# Nanobody substitutions against phage tail assembly chaperone G

The site on phage tail assembly chaperone G from Liquorilactobacillus posed a mixed chemical problem. Its helices interspersed greasy side chains with amides and charges, beside a glycine-rich loop. A binder had to cover the nonpolar surface without stranding the polar groups. All structures, and all judgments of whether binding rose, fell or held, came from computation rather than measurement.

Target, possibly one domain of the protein: MAYEIELDVGGEKKKFVRNEPPMLREMTKALIVQQQQLKMYSKNDGPNEDDFNKNEKNLANFAVSFWKNQFKADQFITGCDKNNMDILNSAIADSLGGGNEDSPKKSQPKTSTKQ

Starting nanobody: EVQLQASGGGFVQPGGSLRLSCAASGYDISRGLVGWFRQAPGKEREFVSAIGGGRSGPTYYADSVKGRFTISRDNSKNTVYLQMNSLRAEDTATYYCAPILFFYFSPDFDALDYWGQGTQVTVSS

Numbering ran sequentially along each chain rather than by an antibody scheme. Each candidate was built on and compared with the reference, the best design up to that point. Substituted positions always belonged to the binder.

## G52K/F105D

G52 in CDR2 grazed target Q34, while F105 in CDR3 had no stable partner. Computed binding went down sharply. No reliable pose emerged, so the cost could not be assigned to either new charge.

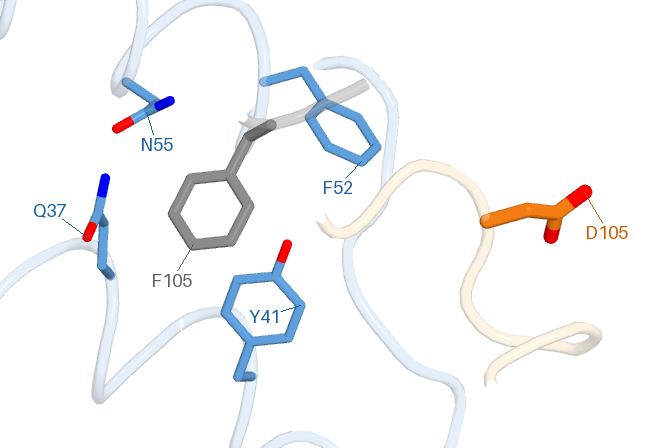
F105D overlaid on the earlier pose near target Q37, Y41 and F52, with the old side chain gray, the new orange and the target blue. Each close-up shows one of several predicted models, with close polar atoms joined by dashes; a bond that most other predictions lack is treated as absent in the text.

## R31F/P58I

R31 in CDR1 rested on target A93 and formed a salt bridge with D94, and P58 in CDR2 lay against target Q34. The candidate came out behind in the prediction. Its placement was uncertain, but phenylalanine could not have kept the salt bridge, one possible cause.

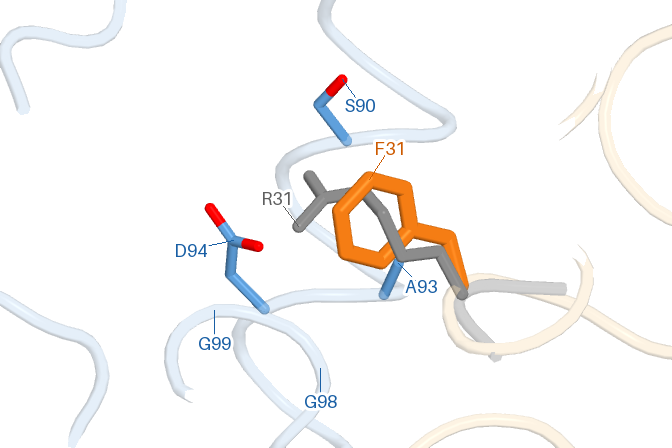
R31F overlaid on the earlier pose near target A93 and D94.

## G53A

The backbone of G53 in CDR2 hydrogen-bonded to target Q34. Alanine left computed binding about level. The bond survived, suggesting room for a methyl group, although the pose shifted and binder F103 exchanged target C80 and M85 for L59, N89 and I92.

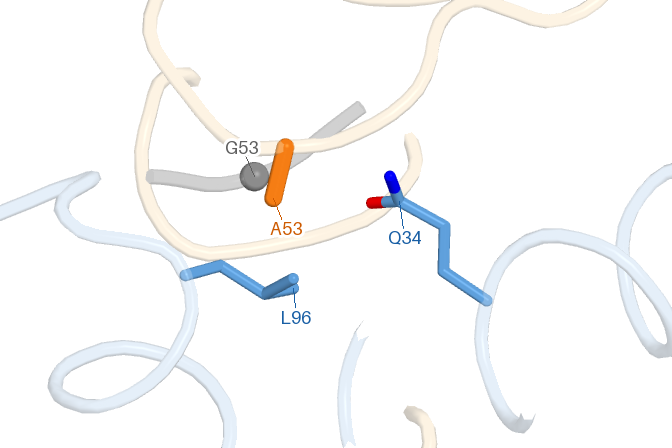
G53A with target Q34 and L96.

## G53P/R55P

Besides the G53 bond to target Q34, this pair involved R55 in CDR2, which lay against target G97. The candidate was inferior by the score and had no dependable pose. Proline restricts the backbone and lacks an amide hydrogen, so either substitution might have disturbed the loop.

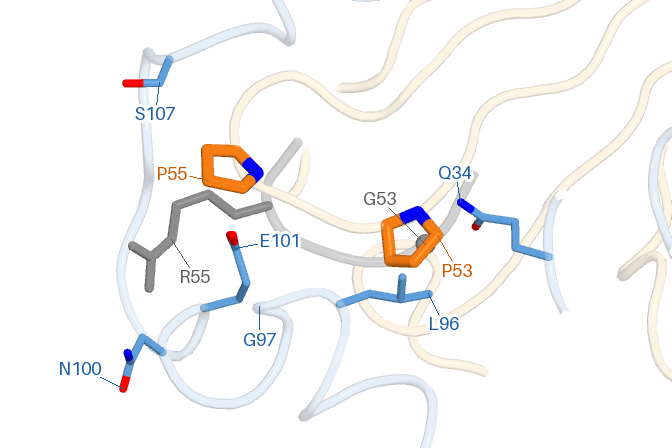
G53P/R55P overlaid on the earlier pose near target Q34, L96 and G97.

## G54K/S56K

In CDR2, G54 brushed target L96, G97 and G98, and S56 made no lasting contact. The lysines were expected to reduce affinity greatly. The complex could not be placed with confidence, leaving crowding or excess positive charge as conjectures.

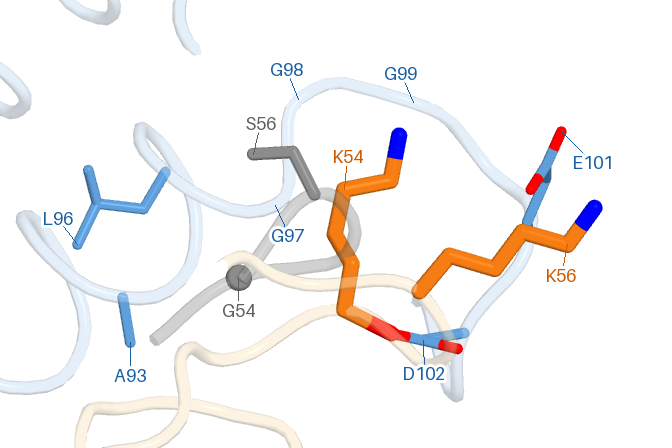
G54K/S56K near target L96, G97 and G98.

## R31K/F102I

R31 held the salt bridge to target D94. F102 in CDR3 nestled among target V33, Q34, I92 and L96, its backbone bonding to Q37 and N89. Computed binding went down. In a shifted pose, K31 kept target A93 but traded the bridge for a hydrogen bond to S90. I102 had no stable contact, and binder F103 lost its backbone bond to target N89. Either substitution could have been responsible.

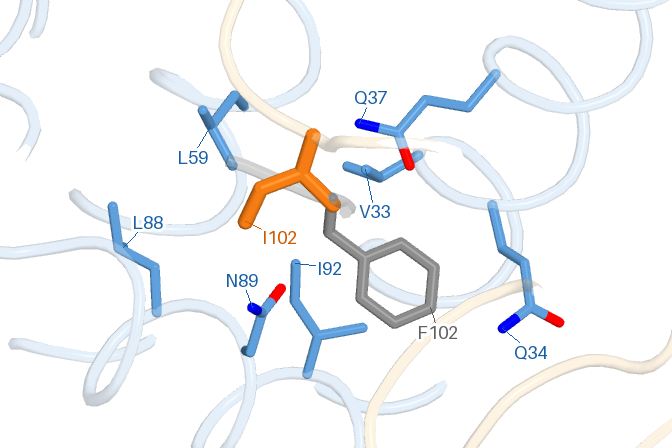
F102I with target Q34, Q37, N89 and I92.

## R55I

R55 lay against target G97. With isoleucine, the prediction was essentially unchanged and the reference was retained. The pose moved but the G97 contact persisted, implying that a positive charge was dispensable here.

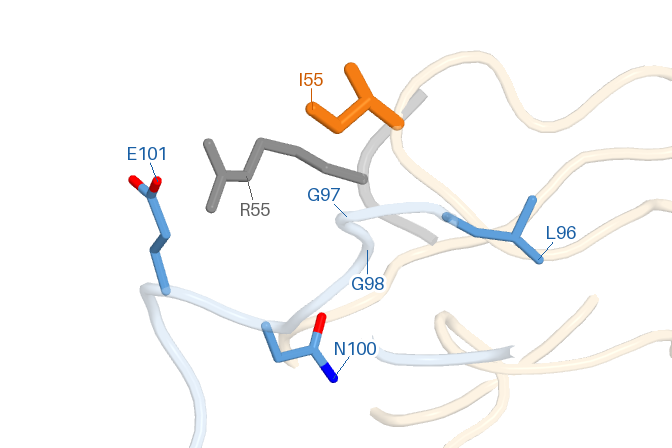
R55I with target L96, G97 and G98.

## S30R/F103Y

S30 in CDR1 skimmed target G98. F103 in CDR3 sat against target C80, D81, M85 and L88, with a backbone bond to N89. This candidate came out behind in the prediction. R30 reached target E101, but Y103 held no persistent contact. A hydroxyl may have suited that largely greasy patch poorly, though its effect was not isolated.

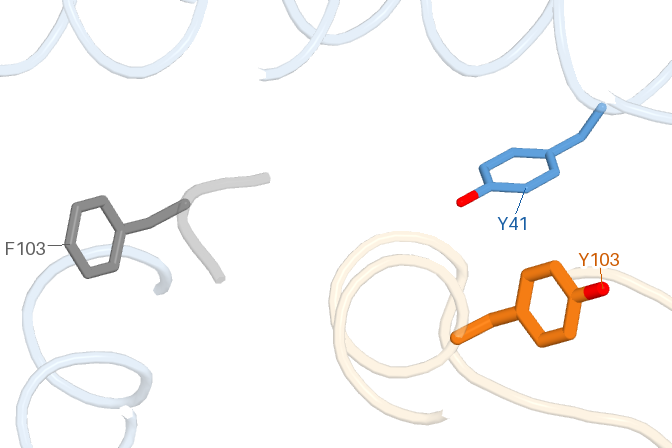
F103Y near target Y41, with the old binder overlaid on the new pose.

## L101F

L101 in CDR3 leaned on target M85. Phenylalanine raised computed binding, and the candidate became the reference. F101 met target N89 in a shifted pose, binder F105 took up target M85, and binder F103 moved toward target L59 and I92. The ring may have helped seat the loop, although similar F103 movements had occurred without benefit.

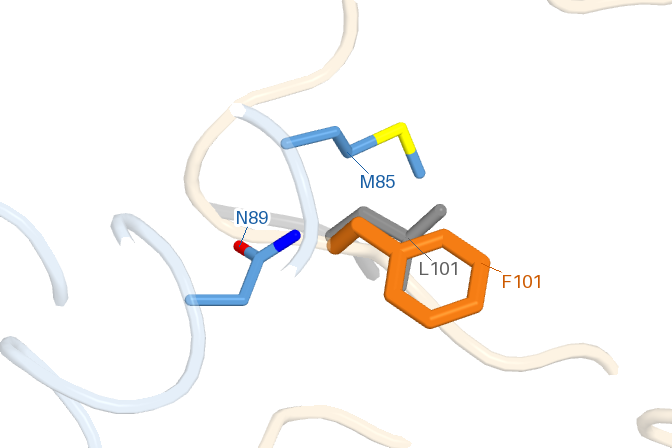
L101F with target M85 and N89.

## F102Y

F102 lay against target Q34, I92 and L96, with backbone bonds to Q37 and N89. Tyrosine was superior by the score and was carried forward. It kept all these interactions and added a hydrogen bond to target Q34. The gain plausibly came from answering an amide at the edge of a nonpolar patch while preserving the ring.

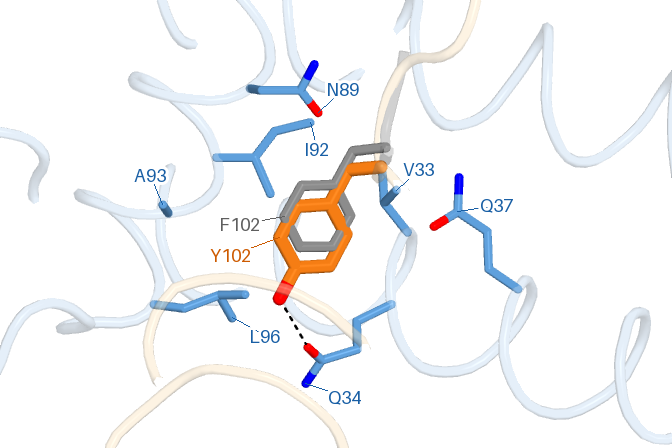
F102Y with target Q34, Q37, N89, I92 and L96.

## A50M/D113E

A50 in CDR2 scarcely reached target L38, and D113 in CDR3 had no regular partner. The pair was expected to enhance affinity, and both substitutions were kept. M50 covered target L38 and Y41, while binder F47 lost contact with Y41 and E113 stayed unengaged. Better nonpolar filling was the likelier explanation, but neither change was tried alone.

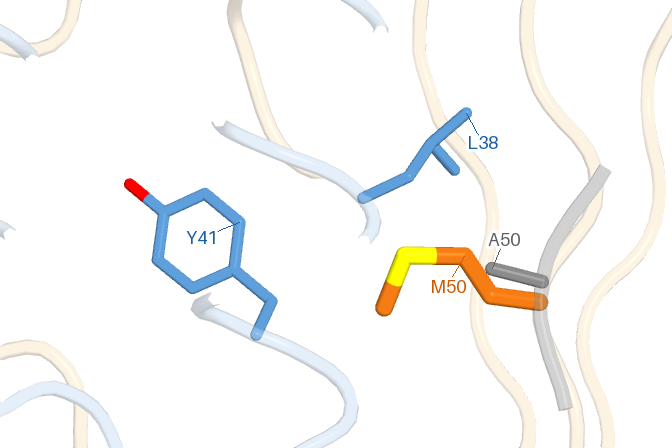
A50M with target L38 and Y41.

## F101G

In the current reference, F101 only grazed target Q37 and N89. Glycine came out far behind in the prediction. It grazed the same residues, so local contacts did not explain the drop. Binder S30, R31 and Y60 lost interactions with target G99, G98 and K39, respectively, hinting that the ring had supported the wider binding arrangement.

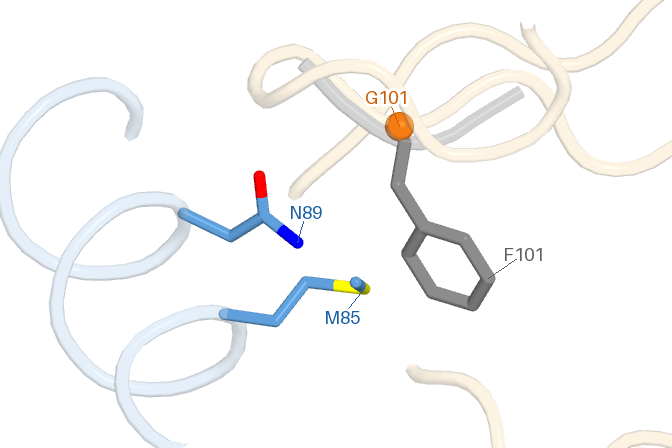
F101G with target M85 and N89.

## F103I

F103 now lay against target L59, F76 and L88 and retained its backbone bond to N89. With isoleucine, computed binding fell steeply. The pose shifted and F76 was no longer reached, though the other interactions remained. A shorter, branched side chain apparently filled this patch less well than a flat ring.

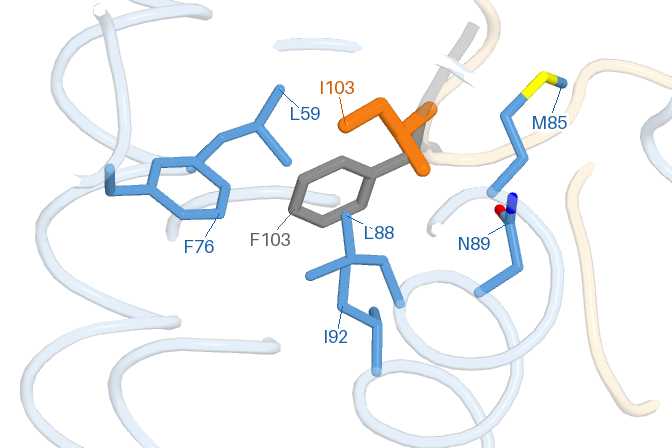
F103I with target L59, F76, L88 and N89.

## M50L/P107Y

M50 covered target L38 and Y41, whereas P107 in CDR3 had no consistent contact. The candidate came out ahead in the prediction and replaced the reference. L50 added target S42, and Y107 reached target F52. Both extended the packing and may have outweighed lost CDR1 contacts with target Q34 and G98, but their shares were unknown.

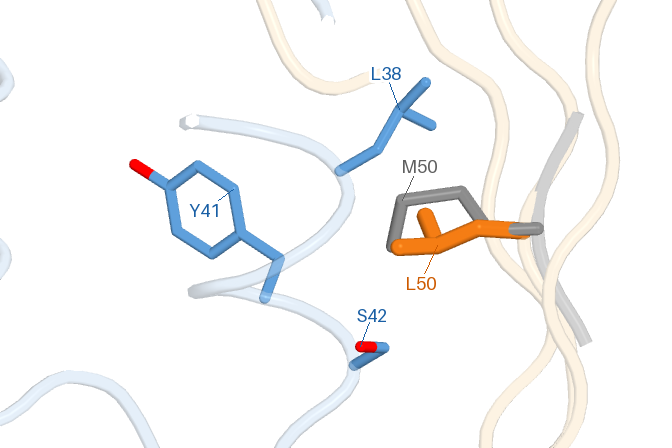
M50L with target L38, Y41 and S42.

## I100Y

I100 in CDR3 rested on target Y41. Tyrosine was inferior by the score. It touched the same residue, while binder L33 exchanged target Q37 for Q34 and Y41. The larger ring perhaps displaced its neighbor without finding a new partner.

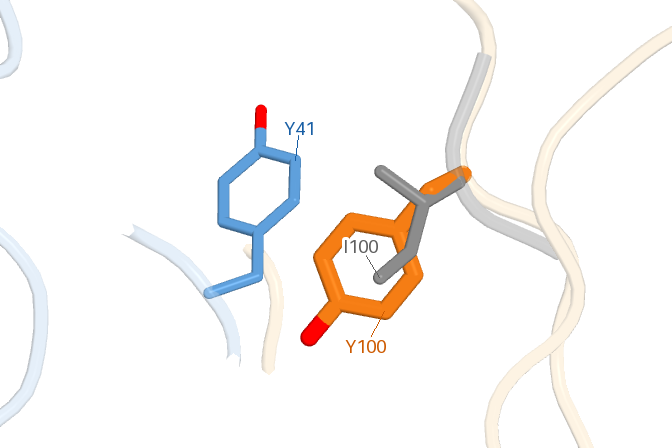
I100Y with target Y41.

## S30Y

S30 hydrogen-bonded to the backbone of target G99. Tyrosine was expected to reduce affinity. It lay against target G98 without that bond, suggesting that a small polar group better matched the exposed backbone of this loop.

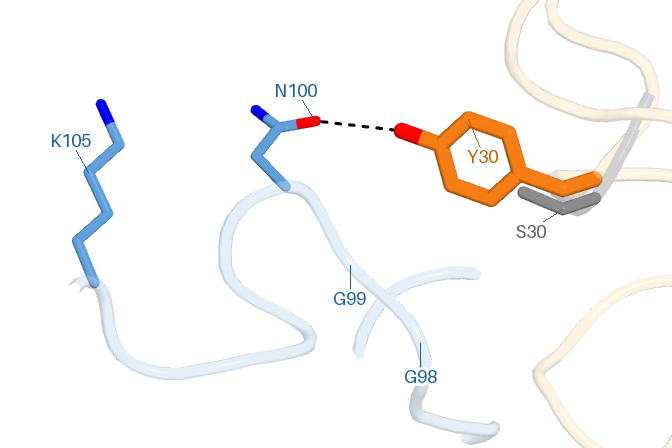
S30Y with target G98 and G99.

## G53A/F109Y

G53 still bonded through its backbone to target Q34. F109 in CDR3, originally against target Y41, no longer had a stable contact. Computed binding went down by a large margin. A53 kept the bond, Y109 met target Y41, and binder L33 switched from target Q37 to Q34. These contacts offered no clear explanation, particularly as G53A had been neutral in the starting design.

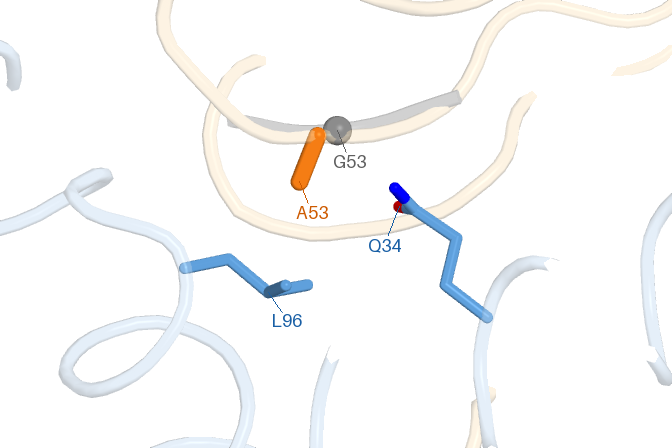
G53A with target Q34 and L96.

## G53V/F105L

G53 held its bond to target Q34, and F105 now rested on target D81 and K82. The candidate was far inferior by the score. V53 kept the bond and touched target L96, but L105 disengaged, the pose shifted, and binder S30 lost its bond to target G99. Bulk at 53, loss of the ring at 105, or both could have been the cause.

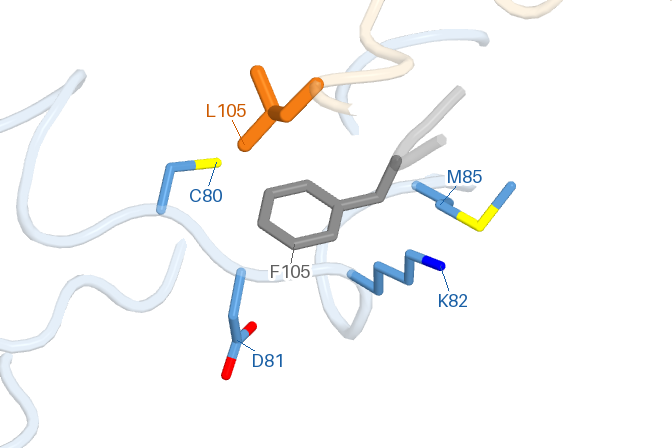
F105L with target D81, K82 and M85.

## F109Y

F109 lacked a persistent partner. Tyrosine alone neither raised nor lowered computed binding appreciably, and it was not adopted. Y109 met target Y41 while binder F103 lost target L59. The large drop with G53A/F109Y therefore probably arose from alanine in this later background, or from the combination.

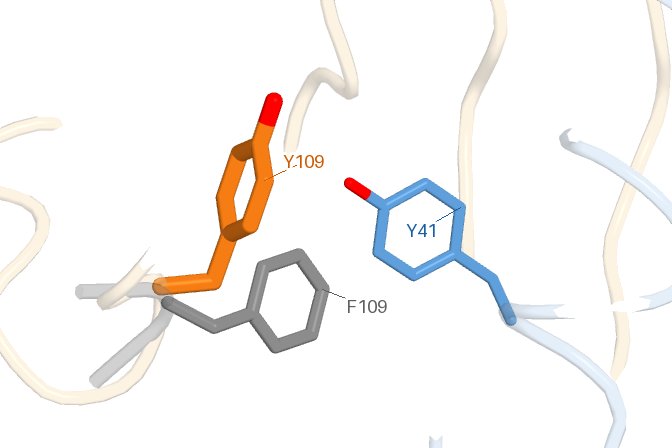
F109Y with target Y41.

## The resulting design

The best design carried A50L/L101F/F102Y/P107Y/D113E. It came out far ahead of the start in the prediction, with a confidently modelled interface.

Final nanobody: EVQLQASGGGFVQPGGSLRLSCAASGYDISRGLVGWFRQAPGKEREFVSLIGGGRSGPTYYADSVKGRFTISRDNSKNTVYLQMNSLRAEDTATYYCAPIFYFYFSYDFDALEYWGQGTQVTVSS

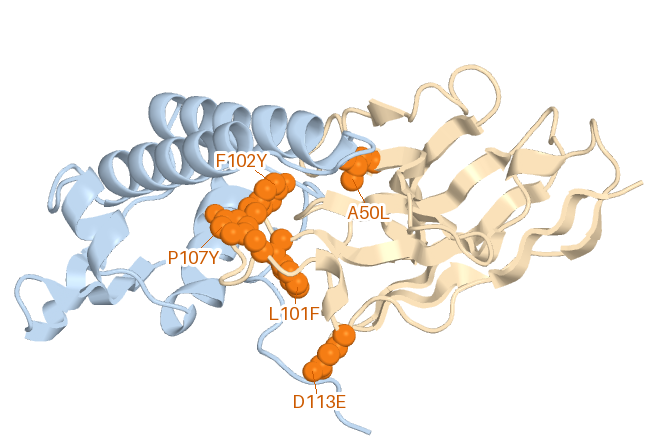
The final complex, with the target pale blue, the binder pale orange and side chains differing from the start as orange spheres.

## What the predictions favored

The predictions favored an aromatic CDR3 whose backbone, at 102 and 103, bonded to target Q37 and N89. Tyrosine at 102 covered target I92, A93 and L96 while hydrogen-bonding to Q34. Phenylalanine suited 103, against target L59, M85 and L88, and also 101, despite little direct contact there. Binder F105 on target D81 and K82, and Y107 on target F52, widened the interface, though neither was assessed alone.

Around target L38, Y41 and S42, the favored design used medium aliphatic side chains, L33, L50 and I100, flanked by framework F47 and Y60. Its polar anchors were the R31 salt bridge to target D94, the S30 bond to target G99, and backbone bonds from G53 and R55 to target Q34 and G97.

The predictions argued against glycine at 101, isoleucine at 103, and tyrosine at 30 or 100. Evidence from paired substitutions also cautioned against replacing R31, removing the rings at 102 or 105, adding a hydroxyl at 103, or putting lysines or additional prolines into CDR2. Glycine remained the safest choice at 53, where even alanine, tolerated at first, later accompanied a large fall in computed binding.